# Side-chain replacements in a nanobody against 4a-hydroxytetrahydrobiopterin dehydratase

Target, the Harpellales dehydratase (possibly one domain of it): MSSLQPAVSKLTDEERNTLLQPLLKNGWNLCPDQDACYREFDFNSFTSVMGFLTLVSFKAEKLDHHPEWTNKHTHVYMKWSTHDANGLTKRDISMMNYINSLKLDLKN

Starting nanobody: QVQLVESGGGLVQAGGSLRLSCAASGITFSTSNMAWYRQDPGKQRALVARIFARGFTVYDDSVKGRFTISRDNAKNTVHLQMNSLKPEDTAVYYCNASDPRRRGLYWGQGTQVTVSS

Modelled complex:
Amino acid sequence: MSSLQPAVSKLTDEERNTLLQPLLKNGWNLCPDQDACYREFDFNSFTSVMGFLTLVSFKAEKLDHHPEWTNKHTHVYMKWSTHDANGLTKRDISMMNYINSLKLDLKN
Amino acid sequence: QVQLVESGGGLVQAGGSLRLSCAASGITFSTSNMAWYRQDPGKQRALVARIFARGFTVYDDSVKGRFTISRDNAKNTVHLQMNSLKPEDTAVYYCNASDPRRRGLYWGQGTQVTVSS
């Protein structure tokens, strides 16, 4: 049985000010040529990377909204956008807020 | 190879000003998002200000109205004008560069800012 999901819309200007701006202040970057956010992570260990990606994977599957990522050694690049909306939506916001709620074992 | 070289840190009295500069090489500066971060002892680096490749800026709430980030694409430099400095602004400040096509976090060596009361 397939589930129906409501249509998703790009973030409005107001939503960008209230929902996106806090994320841009807290680790997330705008892509220069796409309506998308990305963040790069340098973890202390590969074990920490796998724990992080596992938690993100579980949440992504629960929300049916998945990132693009690349992992090399202890480095992770992760990008969020909503293909059907050709841009950022509240689904991207939800995932980025979830990630920011995690205690990340980052280098520094 | 990417290099980010900070300058302009130092000791200043409260209420004073400093201008930090970061010279970037080995990146495509025009498509890079540039930022200043600070680090307090025992803490992770925290964003102070970011200027995106297209000129949009974001600031930590504690520095809004006092700090201004700017970029000069012709000289491959990013600056942080720090006005009305307070003792709590004391930290090591790092230049940061990010370009989604290169993959990697790039950091400078850091420059110390010390604000005396």

The site comprised a target helix bearing L24 and K25, the loop from G27 to Q34, and strands bearing Y38, E40, H75 and Y77. Numbering is sequential along each chain rather than by an antibody scheme, and residues belong to the nanobody unless labelled as the target's. All structures and binding effects here were computed, not measured.

## CDR1 and CDR3 at the target loop and strands

In round 1, N33->A in CDR1 was predicted to strengthen binding and was carried forward. Asparagine had hydrogen-bonded to target Y38 and the backbone of target L30, whereas alanine simply rested against target N29. V58 also gained contact with target K25, while P100 lost contact with target Y77. A small side chain may fit here more easily than a polar one that must shed water to form its bonds.

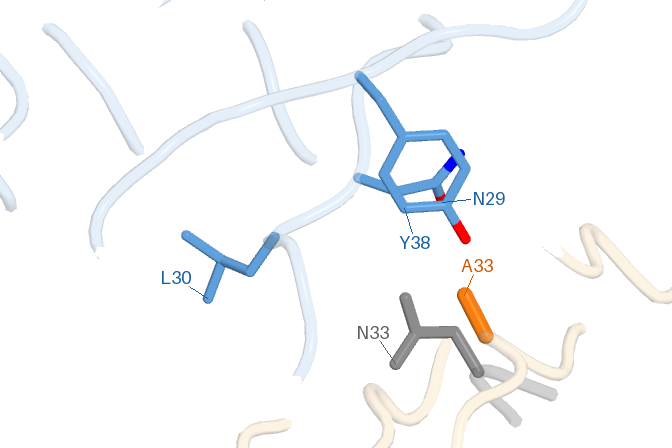
N33->A beside target N29, L30 and Y38, with the old side chain in gray, the new one in orange and target residues in blue. Only one of the repeated predictions is pictured each time, with dashes for its possible hydrogen bonds; only those that persist from model to model count as bonds in the text.

Round 2 tested G104->Y in CDR3, which scored far below the best design so far. The backbone hydrogen bond to target E40 survived, but the ring added no contact and A33 lost its hold on target N29. The loop may need glycine's small size or flexibility.

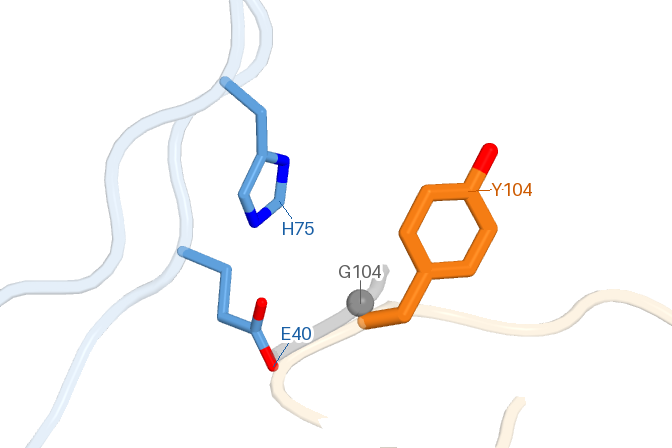
G104->Y with target E40 and H75.

## CDR2 and the target's helix and loop

The CDR2 replacement F56->E, in round 3, was expected to enhance affinity and was retained. Phenylalanine had only grazed target L30, while glutamate lay against it. Elsewhere, D99 gained a backbone hydrogen bond to target E40, and R103 lost a salt bridge to target E68. Glutamate's methylene groups can cover a leucine while its charge stays in water, which may suit this position better than an underused ring.

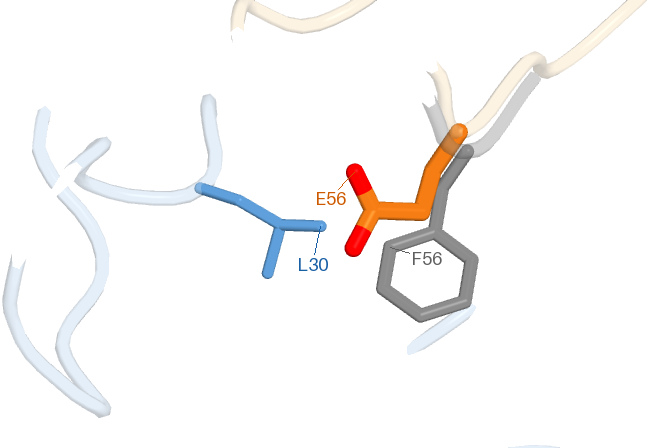
F56->E with target L30.

R50->I, in round 4, had a strongly negative predicted effect. Arginine had hydrogen-bonded to target N29, which isoleucine's short, nonpolar side chain cannot do. The variant could not be placed reliably on the target, so its contacts were unknown.

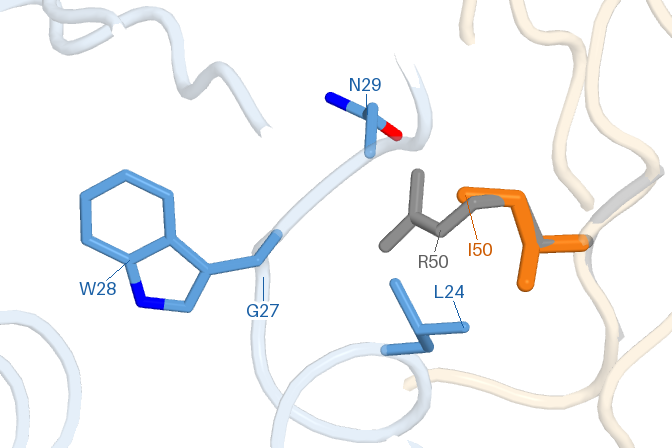
R50->I laid onto the earlier design's pose, with target L24, G27, W28 and N29.

In round 5, V58->S was predicted to weaken binding greatly. Valine had nestled against target L24 and K25, and the serine variant yielded no dependable binding geometry. A small hydroxyl side chain is probably a poor cover for leucine and the hydrocarbon stem of lysine.

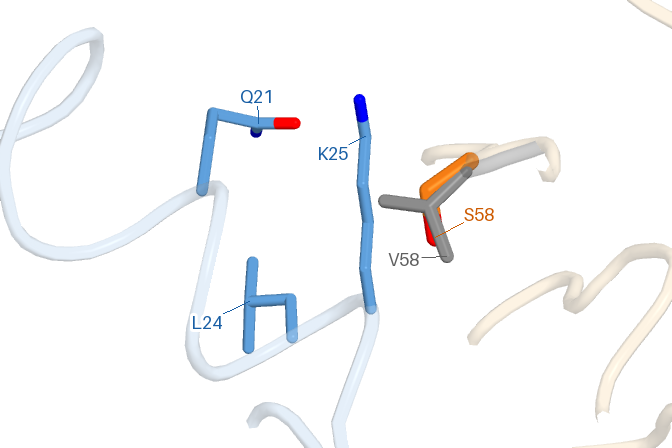
V58->S superimposed on the earlier design's pose, with target Q21, L24 and K25.

F52->S was inferior by the score in round 6. The ring had spanned target L24, N29 and L30, but serine made no consistent contact, and E56 lost target L30 as well. A new hydrogen bond from R50 to the backbone of target L24 apparently did not compensate for the uncovered surface.

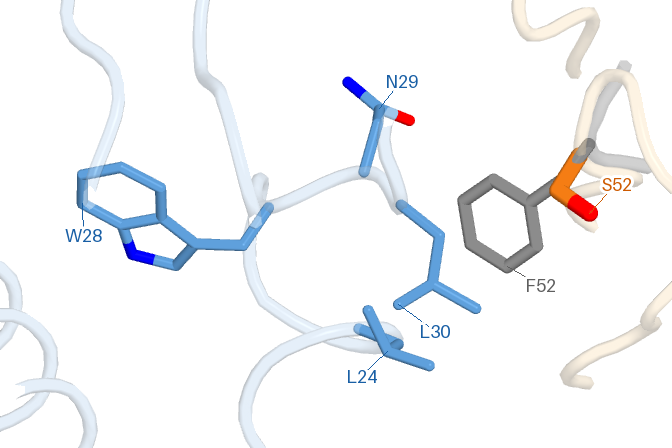
F52->S with target L24, W28, N29 and L30.

Round 7 introduced R50->Y, which was expected to reduce affinity sharply. As with isoleucine, no trustworthy pose emerged. Tyrosine can donate a hydrogen bond, so that ability alone seemed insufficient to replace arginine at target N29. Arginine's flexible reach or its charge may have mattered.

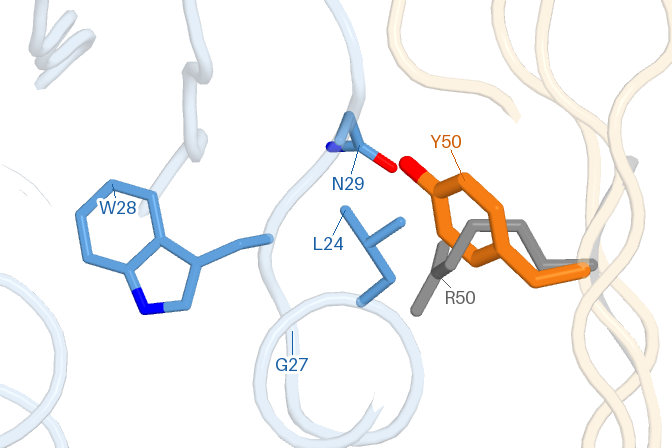
R50->Y laid onto the earlier design's pose, with target L24, G27, W28 and N29.

With F52->V, round 8 scored below the best design so far. Valine kept contact with target N29 and L30 but not L24, whose backbone again accepted a hydrogen bond from R50. Both smaller residues thus lost the contact with target L24, suggesting that the position needed size as well as hydrophobicity.

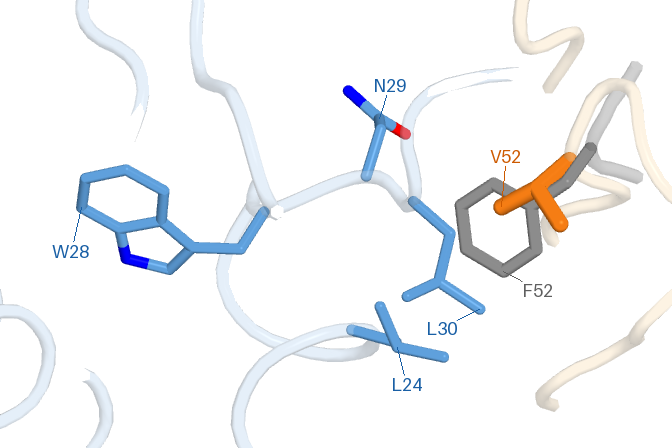
F52->V with target L24, W28, N29 and L30.

## CDR3 along the target's strands

In round 9, the predicted effect of R103->F was strongly negative. Arginine had hydrogen-bonded to target T70, lain along target Y77 and bonded through its backbone to target H75. Phenylalanine could in principle stack on a tyrosine, but it lacks a polar tip, and the variant's placement was uncertain.

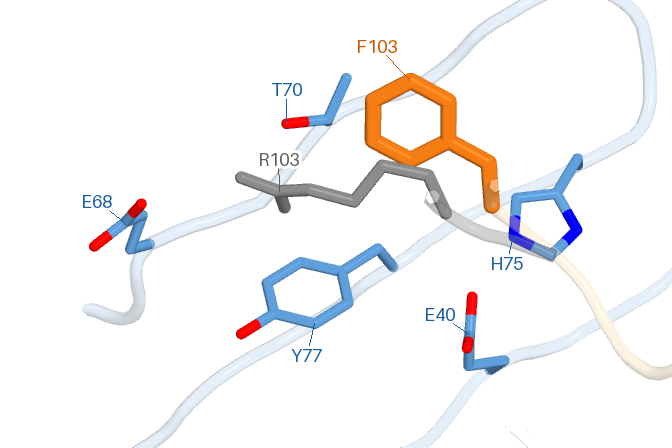
R103->F superimposed on the earlier design's pose, with target E40, E68, T70, H75 and Y77.

R103->M, in round 10, also scored far below the best design so far. Methionine preserved the contacts with target H75 and Y77 but lost the hydrogen bond to target T70. Together, the two replacements pointed to arginine's polar, positively charged end, which may suit a surface carrying the target's acidic E40 and E68.

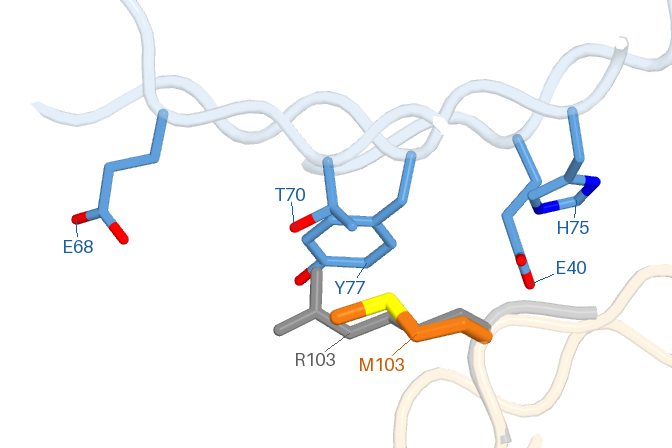
R103->M with target E40, E68, T70, H75 and Y77.

Round 11 lengthened an acidic side chain with D99->E, which was predicted to weaken binding substantially. Both residues made the same backbone hydrogen bond to target E40, so the contacts did not explain the loss.

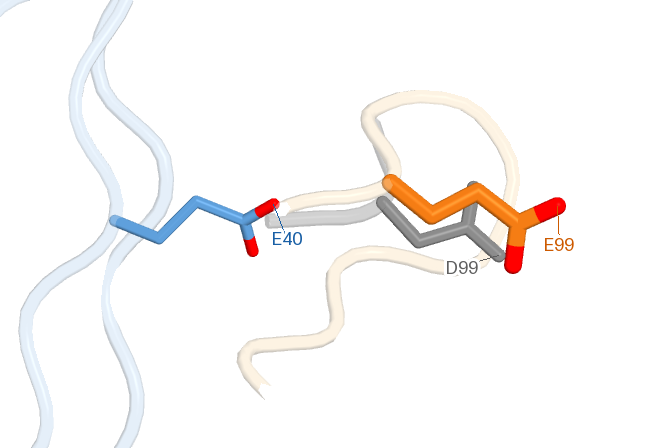
D99->E with target E40.

L105->Y was markedly inferior by the score in round 12. Tyrosine leaned on target E40 as leucine had, and R54 gained a hydrogen bond to the backbone of target P32. Neither observation accounted for the decline, although the larger ring may have fitted less comfortably.

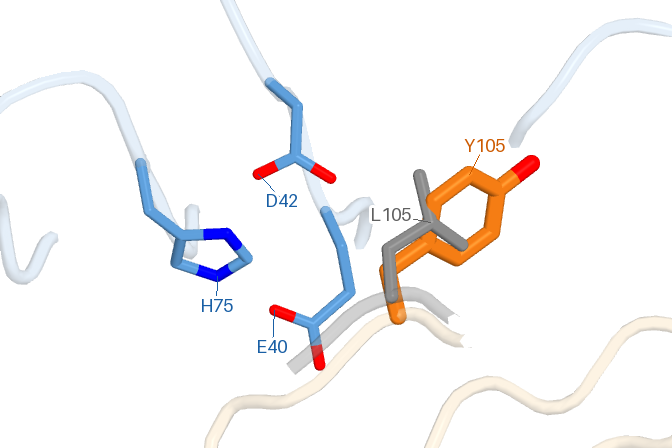
L105->Y with target E40, D42 and H75.

In round 13, D99->L was expected to reduce affinity greatly, and the variant had no reliable pose. Aspartate had engaged target E40 only through its backbone, yet neither a longer acid nor a similarly sized hydrophobic residue could replace it. Its short, polar side chain may have helped to shape CDR3.

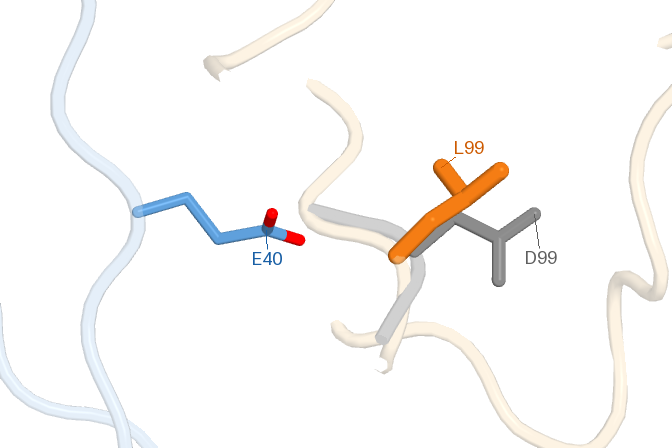
D99->L laid onto the earlier design's pose, with target E40.

P100->Y, in round 14, was predicted to strengthen binding and joined the replacements at 33 and 56. Proline had touched target P32 and Y38. Tyrosine kept both, extended to target C31, D33 and Y77, and hydrogen-bonded to target D33. Its ring probably suited the proline and aromatic surface, with the hydroxyl finding a polar partner at the edge.

Surrounding contacts shifted too. R50 and R54 bonded to the backbones of target L24 and P32, respectively, and S98 gained a hydrogen bond to target N29. S98 and D99 lost their bonds to target E40, and A53 lost contact with target P32.

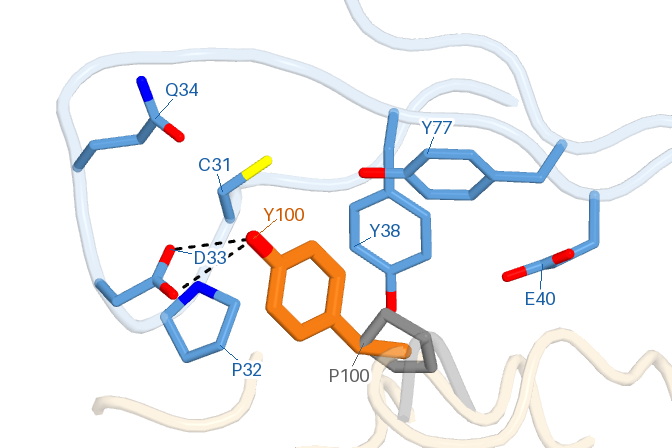
P100->Y with target C31, P32, D33, Q34, Y38, E40 and Y77.

Round 15 tested S98->G, with a large negative predicted effect. Glycine kept the backbone hydrogen bond to target Y38 but gave up serine's close fit against that residue and its hydrogen bond to target N29. An R103 salt bridge to target E68 and a G104 backbone bond to target E40 appeared, but seemingly could not offset the missing side chain or a looser loop.

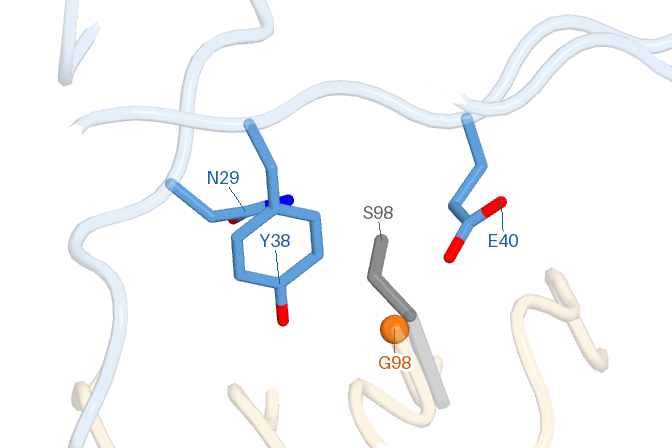
S98->G with target N29, Y38 and E40.

## CDR1 and CDR3 at the margins of the site

In round 16, T31->S in CDR1 left predicted binding essentially unchanged and was not adopted. Threonine had rested on target P32, whereas serine only brushed target P32 and Y38. The methyl group appeared to contribute little.

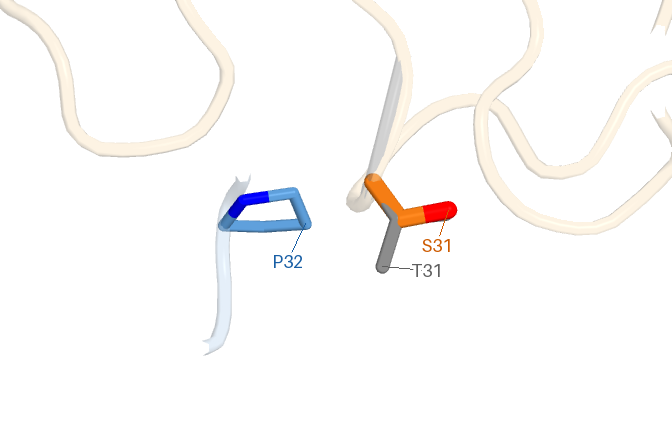
T31->S with target P32.

G104->N, in round 17, scored below the best design so far. Glycine by then made only glancing contact with target E40 and H75. Asparagine formed a backbone hydrogen bond to target E40, and R103 gained a salt bridge to target E68, but R54 lost its bond to target P32. As with tyrosine, the added side chain found no partner of its own and may have disturbed the loop.

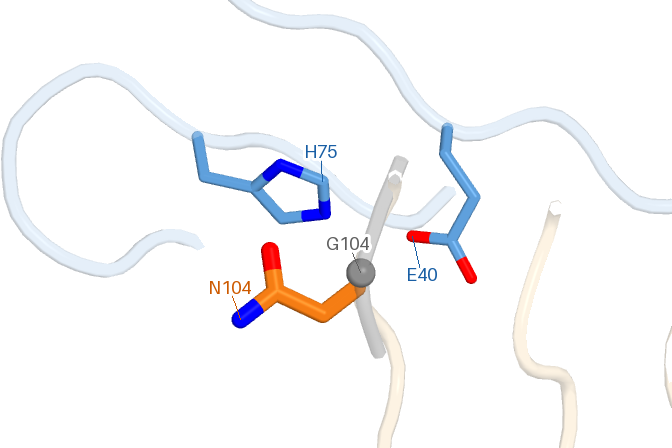
G104->N with target E40 and H75.

## The resulting complex

The best design overall carried N33->A/F56->E/P100->Y. It scored far above the starting nanobody, and its interface was predicted with confidence.

Its sequence was: QVQLVESGGGLVQAGGSLRLSCAASGITFSTSAMAWYRQDPGKQRALVARIFARGETVYDDSVKGRFTISRDNAKNTVHLQMNSLKPEDTAVYYCNASDYRRRGLYWGQGTQVTVSS

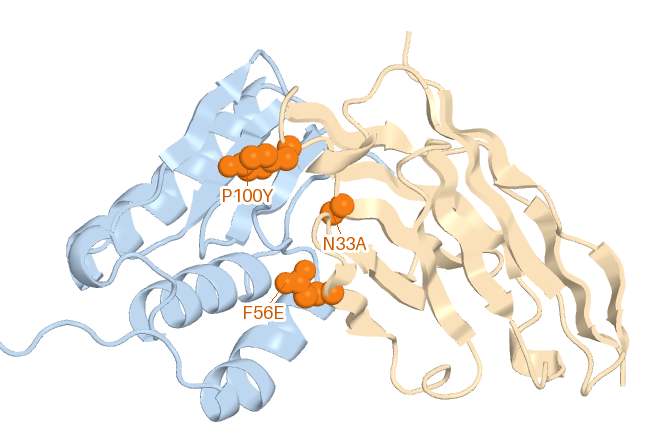
The whole final complex, with the target in pale blue, the nanobody in pale orange and side chains that differ from the start as orange spheres.

## What this target wants from a binder

The predictions favored nonpolar cover for the target's helix and adjoining loop, with a large ring at 52 across target L24, N29 and L30, and valine at 58 against target L24 and K25. Alanine was preferred to asparagine at 33, and glutamate to phenylalanine at 56. Arginine was favored at 50, where it hydrogen-bonded to target N29 or the backbone of target L24. Framework residues L47 and D61 also engaged target K25, the latter through a salt bridge, but were not varied.

In CDR3, the predictions favored tyrosine at 100 to bridge the target's C31 to D33 segment and its Y38 and Y77. They also favored serine at 98 between target N29 and Y38, and arginine at 103 beside target H75 and Y77. D99, G104 and L105 were best left alone, while position 31 accepted either threonine or serine.

The changes to avoid, by these predictions, were shrinking 52, 58 or 98, substituting uncharged residues for the arginines at 50 and 103, and adding bulk at 104 or 105. Extra hydrogen bonds or salt bridges were not enough by themselves, since several lower-scoring variants gained them.